Target, the orthopoxvirus protein OPG091: MDPVNFIKTYAPRGSIIFINYTMSLTSHLNPSIEKHVGIYYGTLLSEHLVVESTYRKGVRIVPLDSFFEGYLSAKVYMLENIQVMKIAADTSLTLLGIPYGFGHDRMYCFKLVADCYKNAGIDTSSKRILGKDIFLSQNFTDDNRWIKIYDSNNLTFWQIDYLKG

Starting design, an 86-residue minibinder: MTLRRIRRMVRELERYARALEEHADPDTDFGIFMLEYLVDVALELERELERIGETPELLRTLRRLVRRLRRAVRAYRRARRRYARQ

Co-folded model of the target and the binder:
Amino acid sequence: MDPVNFIKTYAPRGSIIFINYTMSLTSHLNPSIEKHVGIYYGTLLSEHLVVESTYRKGVRIVPLDSFFEGYLSAKVYMLENIQVMKIAADTSLTLLGIPYGFGHDRMYCFKLVADCYKNAGIDTSSKRILGKDIFLSQNFTDDNRWIKIYDSNNLTFWQIDYLKG
Amino acid sequence: MTLRRIRRMVRELERYARALEEHADPDTDFGIFMLEYLVDVALELERELERIGETPELLRTLRRLVRRLRRAVRAYRRARRRYARQ
């Protein structure tokens, strides 16, 4: 099943989507295993939407199909607590328009997710890099509270059991 | 900042710079921003070493590193344009 149809069918609001648009899943340029992330907002007027932060546009909301344009791989994660996820999804809209960056008044992609979930009561660990605390994809994917429900490199449907609850 | 800490940070920067020079494909916006962050750190360390004034070899090493990182940023931005996600 392709990731767009999977998300439309099974992913709760607030699911986080790690996505890579290049061939390399290992970065020679940064320590993060996954290169980008967005938050699945859910539907508005029958449009499936994702909130993300990009360098040129800052925090923005886009159609799910547009988020996946040109992707090479994707992984989707969720938490057990659906109410927390709904709060994080709703929080993402309050951050629209914030420019990209590492500063306090800035929002890079992993920080967007971390901040939305902090507002919902979930603290995300960070890695200290050259004197700055930086959120990486591993800070989510290595945290056992986060449940992988989709992996484009493994098309076995074994993770949907969490979606039945 | 102490000279010992500066030396440690320069070694860490060199490790990241080597990884950057081996990159063949453009990364997402996070990767570009990490490169620019490394340049900012390197420039700050350069200013600190200039203020200390007694480590010409380390300052020269750091200035070479800044040039390497800036070349990597330019190469990365050129490659990114071929994969432009708007």
């Amino acid at each position: 099943m392709d990731p767009v149809n999977f998300i439309k069918t099974y992913a709760p609001r607030g699911s986080i989507i790690f996505i890579n648009y290049t061939m390399s899943l290992t970065s020679h340029l940064n320590p993060s295993i996954e290169k980008h992330v967005g938050i699945y907002y859910g539907t508005l007027l029958s449009e499936h939407l994702v909130v993300e932060s990009t360098y040129r546009k800052g925090v923005r909301i886009v159609p799910l199909d547009s988020f996946f344009e040109g992707y090479l791989s994707a992984k989707v994660y969720m938490l057990e607590n659906i109410q927390v996820m709904k709060i994080a999804a709703d929080t993402s809209l309050t951050l629209l328009g914030i420019p990209y960056g590492f500063g306090h008044d800035r929002m890079y992609c992993f920080k967007l997710v971390a901040d939305c979930y902090k507002n919902a009561g979930i603290d995300t660990s960070s890695k200290r890099i050259l004197g700055k605390d930086i959120f990486l994809s591993q800070n989510f994917t290595d945290d056992n509270r986060w449940i992988k429900i989709y992996d484009s490199n493994n098309l076995t449907f074994w993770q949907i059991d969490y979606l039945k609850g | 900042m102490t000279l010992r800490r500066i030396r440690r940070m320069v070694r860490e920067l060199e490790r990241y710079a080597r990884a950057l020079e081996e990159h063949a494909d453009p990364d997402t916006d996070f990767g570009i921003f990490m490169l620019e962050y490394l340049v900012d750190v390197a420039l700050e360390l350069e200013r600190e070493l200039e203020r200390i004034g007694e480590t010409p070899e380390l300052l020269r090493t750091l200035r070479r590193l800044v040039r390497r990182l800036r070349r990597a940023v330019r190469a990365y931005r050129r490659a990114r344009r071929r994969y432009a996600r708007q």

The site is formed mostly by target loops. In the starting design, the binder's first helix lies against target Leu130 and reaches His28 and Leu29, and the loop after it meets Asn30 and Lys35. The second helix faces Tyr55 and a largely hydrophobic surface that includes Tyr100, Phe102, Tyr108, Phe110, Ile134 and Leu136. All structures and binding effects described here are computed, not measured.

Each trial is compared with the baseline, the best design up to that point.

## Trial 1: D25G

D25G, in the binder's loop, is predicted to be harmless, and the baseline stays. Asp25 only grazes target Thr22 and Ser24, and glycine makes no lasting contact, while binder His23 gains packing and a backbone hydrogen bond with target Leu25. The aspartate appears to contribute little in this pose.

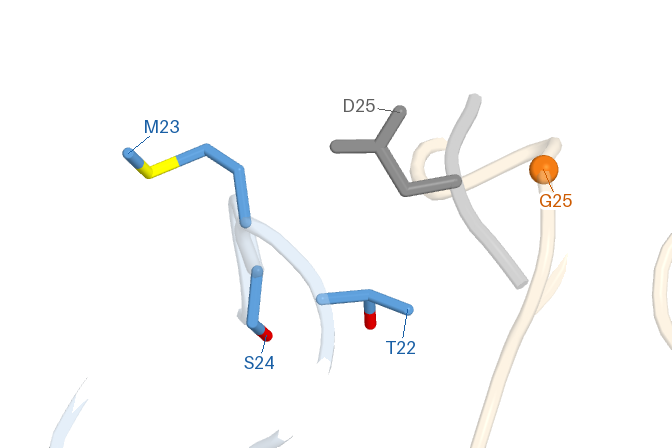
D25G beside target Thr22, Met23 and Ser24, with the old side chain gray, the new one orange and target residues blue. Only one of the repeated predictions is pictured each time, with dashes for its possible hydrogen bonds; a bond that most other predictions lack is treated as absent in the text.

## Trial 2: A19T and E22K

With A19T and E22K in the first helix, predicted affinity is essentially unchanged, and neither is kept. Ala19 rests on target His28, and the larger threonine also reaches Leu29, to no evident benefit. Binder position 22 has no stable contact as glutamate or lysine, which may be why its charge can be reversed.

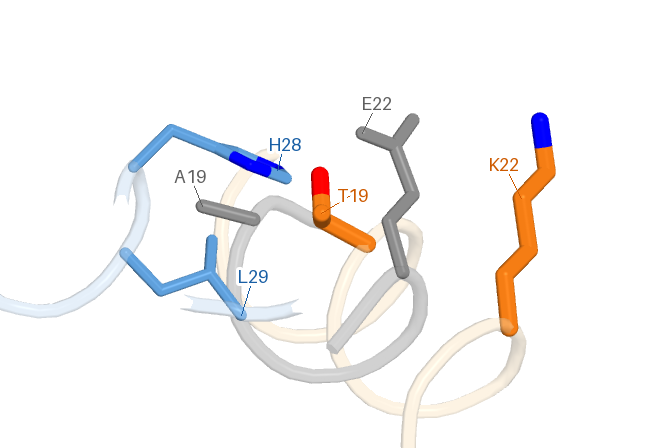
A19T and E22K, shown with target His28 and Leu29.

## Trial 3: G31A

G31A is predicted to impair binding and is discarded. Gly31, early in the second helix, just brushes target Asn30; with alanine, the model cannot place the binder reliably. The added methyl group may disturb the local fit or backbone conformation, but there are no new contacts from which to judge.

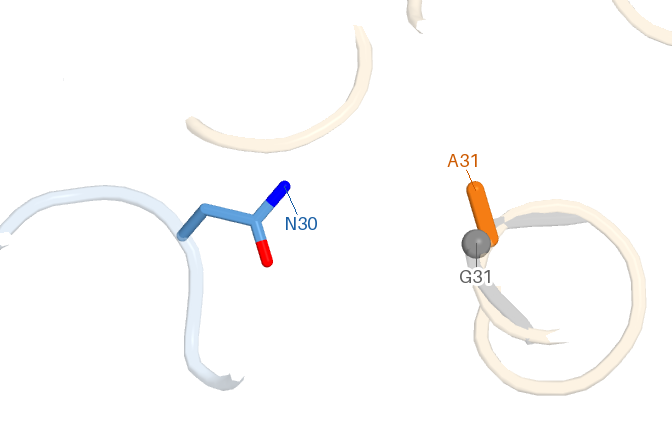
G31A next to target Asn30.

## Trial 4: T28S

Predicted affinity increases with T28S, which joins the baseline. In the binder's loop, Thr28 lies against target Lys35 and hydrogen-bonds to its backbone. Serine keeps the packing but loses the bond, so the contacts do not explain the gain. Removing threonine's branching methyl group may let the loop settle more easily.

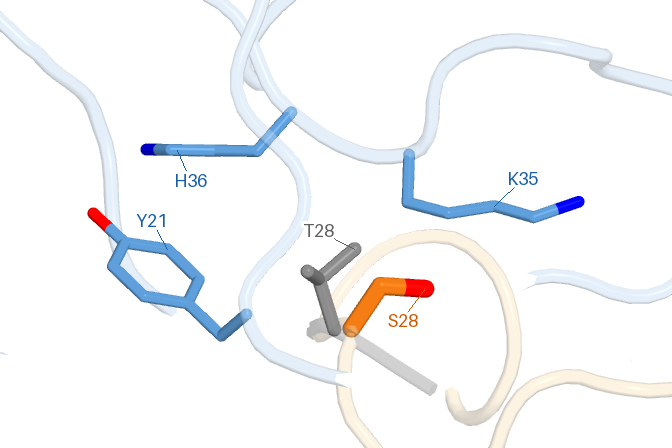
T28S among target Tyr21, Lys35 and His36.

## Trial 5: D27E

D27E leaves predicted binding about where it was, so it is not adopted here. The longer acidic side chain moves from target Thr22 to Tyr21, and binder Asp25 takes up the contact with Thr22. Binder Arg85 also no longer sits near the like-charged target Arg60. These exchanges seem to amount to little.

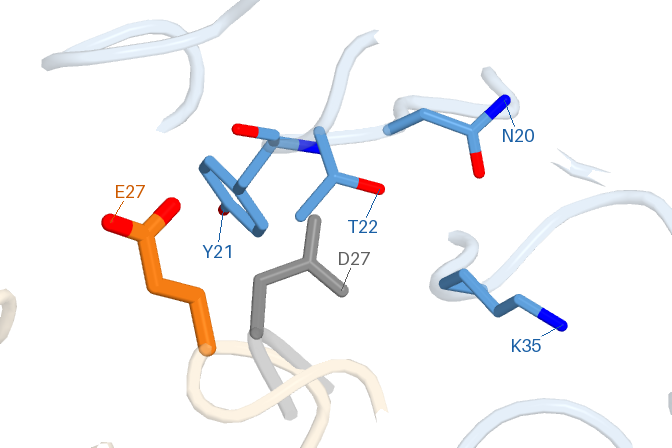
D27E with target Asn20, Tyr21, Thr22 and Lys35.

## Trial 6: E12V and M34K

The binder carrying E12V and M34K is far less likely to bind, by the model, and both mutations are dropped. In the baseline, Glu12 of the first helix leans on target Leu130, and Met34 of the second touches Pro31, Phe102, Ile129 and Ile134. The variant has no dependable pose. Placing a charge among those nonpolar residues is a plausible cause, but valine is also a poorer helix former than glutamate, and the effects cannot be separated.

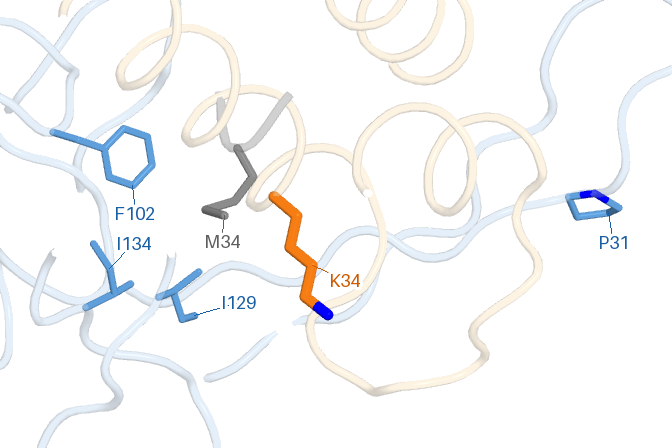
M34K amid target Pro31, Phe102, Ile129 and Ile134.

## Trial 7: A19V and Y37H

Together, A19V and Y37H are predicted to be harmful, so the baseline stands. Binder position 19 touches target Leu29 before and after. Tyr37, in the second helix, covers target Phe102, Leu130, Lys132 and Ile134 and hydrogen-bonds to the backbone of Ile129 and Leu130. Histidine retains only Phe102 and Lys132. The smaller, more polar ring probably covers this patch poorly, though a contribution from valine is not excluded.

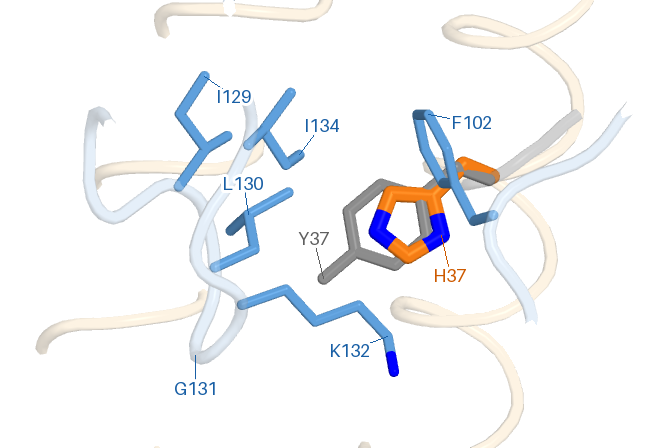
Y37H against target Phe102, Ile129, Leu130, Lys132 and Ile134.

## Trial 8: R85F and Q86W

R85F and Q86W, at the binder's C-terminus, are predicted to be harmless but are not retained. Replacing Arg85 removes a positive charge near target Arg60, while replacing Gln86 gives up a contact with Thr54. Neither aromatic side chain finds a lasting partner. Elsewhere, binder His23 and Asp25 gain contacts with target Asn30 and Thr22, and Met34 leaves target Pro31. The tail seems peripheral.

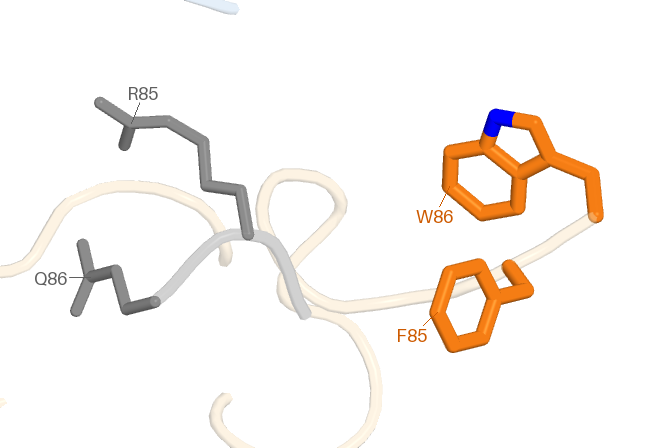
R85F and Q86W, with the old binder overlaid on the new pose and no target residue near enough to draw.

## Trial 9: F30M

Predicted affinity decreases sharply with F30M, and phenylalanine stays. Binder Phe30, near the start of the second helix, nestles among target Ser32, Phe102, Tyr108, Phe110, Ile134 and Leu136, with its backbone hydrogen-bonded to Tyr100. With methionine, no convincing pose emerges. Hydrophobicity alone appears insufficient: a flat, rigid ring probably fills this aromatic-lined pocket in a way that a flexible chain cannot.

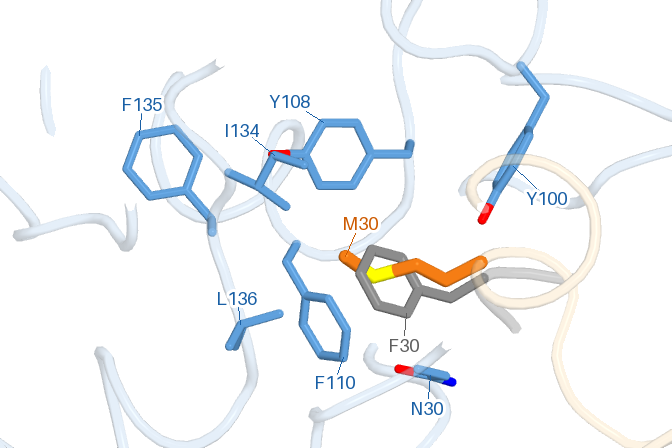
F30M with target Tyr100, Tyr108, Phe110, Ile134 and Leu136.

## Trial 10: D27E and Y37W

Combining D27E with Y37W is predicted to improve binding, and both enter the baseline. Glu27 again trades target Thr22 for Tyr21. Trp37 keeps tyrosine's packing partners and adds Ile129, while giving up the backbone hydrogen bonds. Binder Glu12 now bonds to the backbone of target Leu130, and Asp25 to that of Tyr21.

Since D27E alone made little difference to the same baseline, tryptophan is the likely source of the gain. Read alongside the histidine variant, this suggests that broad nonpolar coverage matters more here than tyrosine's hydroxyl.

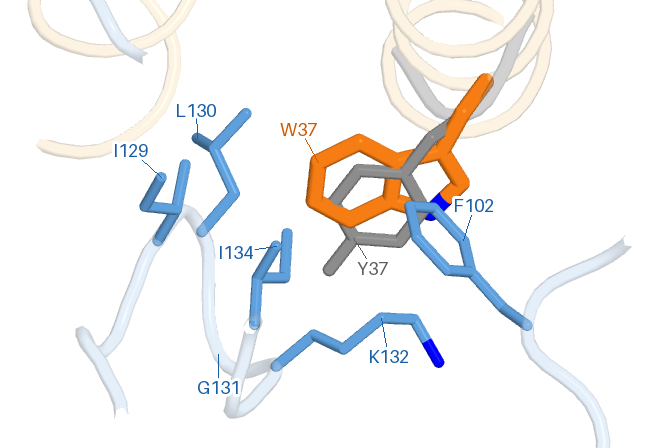
Y37W beside target Phe102, Ile129, Leu130, Lys132 and Ile134.

## Trial 11: E12W and R85N

E12W with R85N is predicted to be very harmful, and the pair is rejected. Binder Glu12 had packed against target Leu130 and bonded to its backbone, whereas Arg85 had no consistent contact. The model now finds no reliable placement. Because Arg85 was replaced without cost earlier, suspicion falls on the bulky tryptophan, which may crowd the Leu130 loop, although it is not tested alone.

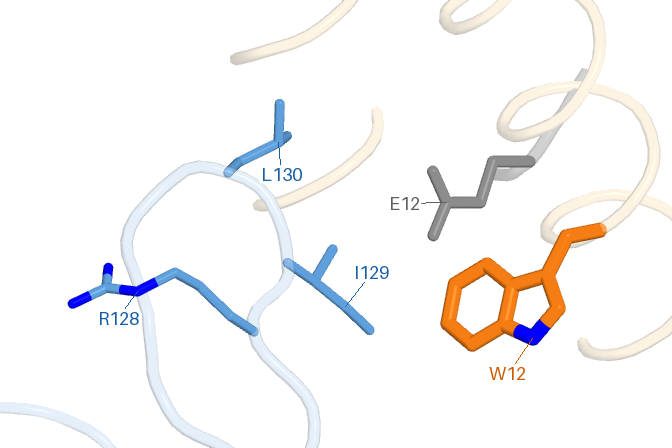
E12W near target Arg128, Ile129 and Leu130.

## Trial 12: L20F and D25N

Predicted affinity is higher with L20F and D25N, and both are carried forward. Late in the first helix, Leu20 touches target Pro31, whereas phenylalanine meets Ile33. In the loop, Asn25 stays against target Thr22 but loses aspartate's hydrogen bonds to Tyr21 and Thr22 and its contact with Lys35. The ring may suit the nonpolar Ile33, or the neutral amide may help the loop adjust; neither mutation can be credited alone.

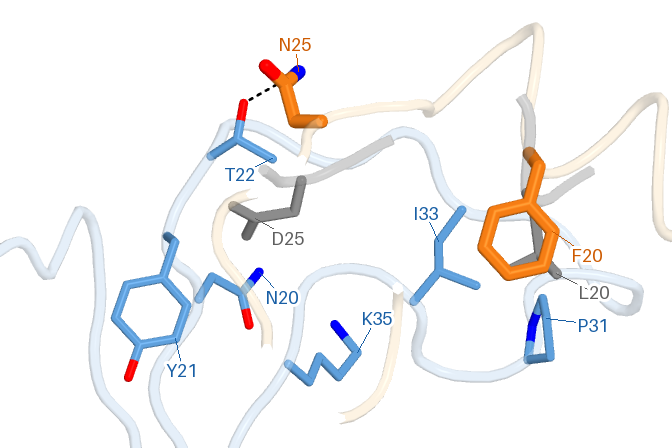
D25N and L20F with target Tyr21, Thr22, Pro31, Ile33 and Lys35.

## Trial 13: F33G

F33G is predicted to be helpful and becomes part of the baseline. Phe33, in the second helix, lies on target Tyr100, Gly101 and Phe102, while glycine hardly reaches that loop. Its neighbors gain, however: binder Asp29 forms a backbone hydrogen bond to target Tyr100, Phe30 picks up Phe102, and Ser28 meets Ile33. In exchange, binder Tyr16, Ser28 and Met34 lose interactions with target Pro31, Lys35 and Ile134, respectively.

The ring may have been propping the helix away from a better fit. A side chain that touches the target is not necessarily helping.

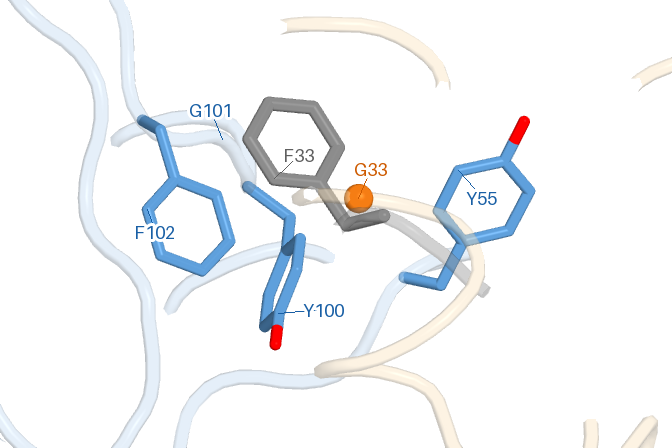
F33G facing target Tyr55, Tyr100, Gly101 and Phe102.

## Trial 14: E12D and E27K

E12D and E27K have no appreciable effect on predicted affinity, and the baseline is unchanged. The shorter Asp12 loses the hydrogen bond to target Leu130 and only skims that residue, so the bond appears dispensable. Lys27 rests on target Tyr21 as glutamate did, suggesting that this contact is indifferent to charge. Meanwhile, binder Phe20 slides from target Ile33 to Pro31 and Ser32.

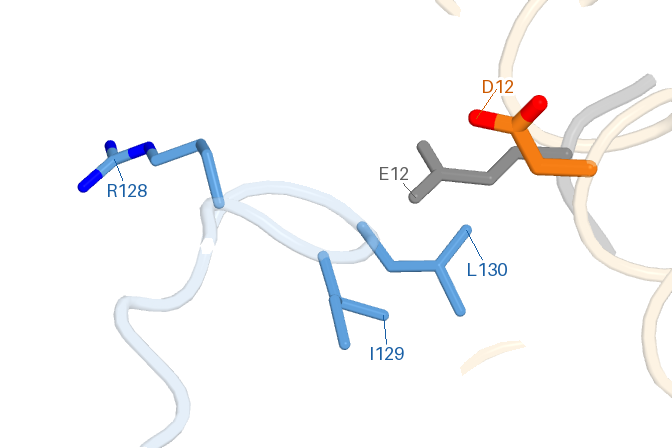
E12D alongside target Arg128, Ile129 and Leu130.

## Trial 15: E36L

Predicted affinity is lower with E36L, so glutamate remains. Glu36, in the second helix, both packs against and hydrogen-bonds to target Tyr55. Leucine can only pack. The pose shifts, and binder Phe20 and Ser28 lose their hold on target Ile33. The polar link to Tyr55 may therefore help orient the whole binder.

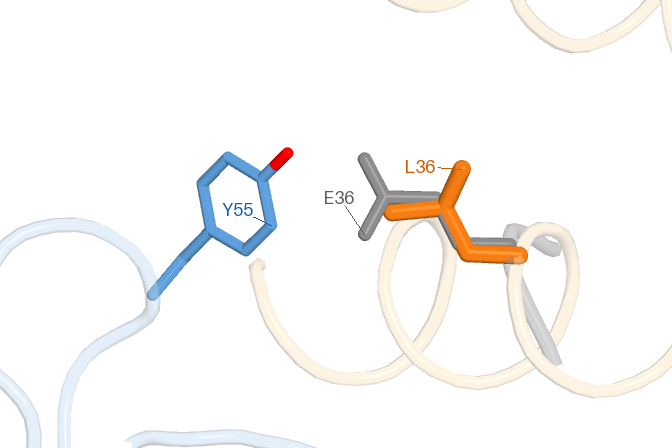
E36L next to target Tyr55.

## Trial 16: Y16A

Y16A is predicted to be harmless, with no gain to put it in the baseline. Tyr16, in the first helix, touches target Ile129, and alanine is too short to do so. Binder Arg80 also ceases to lie near the like-charged target Arg56. The tyrosine seems expendable, perhaps because Trp37 covers Ile129 as well.

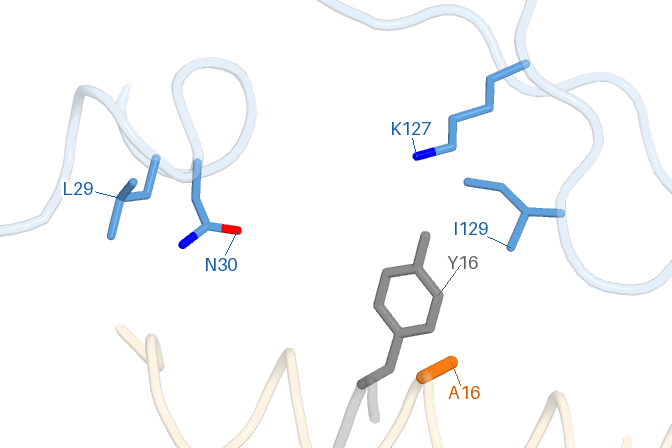
Y16A with target Leu29, Asn30, Lys127 and Ile129.

## Trial 17: S28H and G31F

With S28H and G31F, the binder is less likely to bind, by the model, and neither is kept. Ser28 packs on target Ile33 and bonds to its backbone; histidine instead bonds to Thr22 and lies against Lys35. Gly31 has no regular contact, while phenylalanine reaches target Asn30 and Lys35. Binder Met34 gains target Ile129, but Phe20 loses Ile33. The added bulk seems to displace a better arrangement, consistent with the earlier preference for smaller residues at both positions, though their shares are unknown.

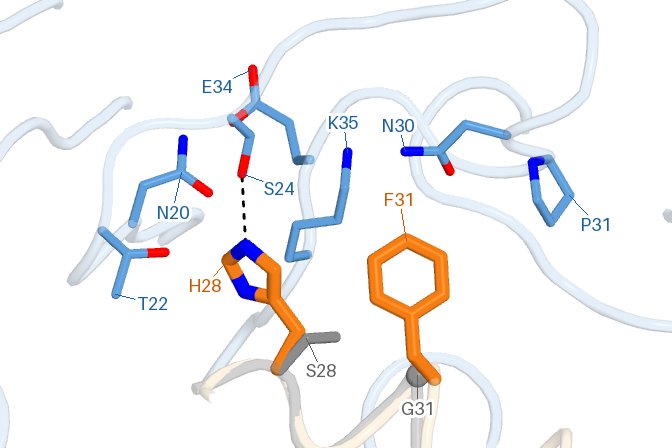
S28H and G31F among target Thr22, Asn30, Pro31, Glu34 and Lys35.

## The final design

The best design is the baseline set in trial 13, carrying L20F, D25N, D27E, T28S, F33G and Y37W. Its predicted binding is far better than the starting design's, and its interface is modelled with confidence.

Final sequence: MTLRRIRRMVRELERYARAFEEHANPESDFGIGMLEWLVDVALELERELERIGETPELLRTLRRLVRRLRRAVRAYRRARRRYARQ

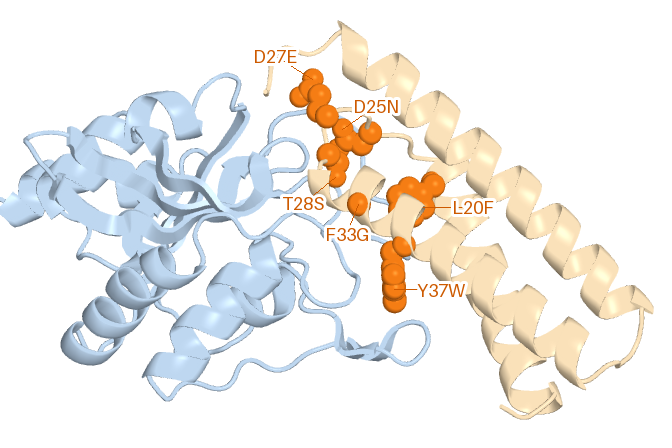
The final complex, with the target pale blue, the binder pale orange and side chains that differ from the start as orange spheres.

## What the target wants

The predictions favor an interface carried by the binder's second helix. Phenylalanine at position 30 fills the pocket of target Phe102, Tyr108, Phe110 and Leu136, and a large aromatic at 37, preferably tryptophan, spans Phe102 and the loop around Leu130. Between them, position 33 does better as glycine than phenylalanine, and 34 is safest left nonpolar. Glu36 supplies a hydrogen bond to target Tyr55. Asp29 also bonds to the backbones of Tyr55 and Tyr100, but is never varied.

Around this core, the model prefers small residues at binder positions 28 and 31, namely serine and glycine. Phe20, against target Ile33, and Asn25 are supported only as a pair. Position 12, beside target Leu130, accepts either acidic residue. Binder positions 16, 22 and 27 and the tail appear permissive.

The changes to avoid, on these predictions, are methionine at 30, leucine at 36 and enlargement of Gly31. Lysine at 34, histidine at 28 or 37, and valine or tryptophan at 12 are also suspect, though each appears only alongside another mutation.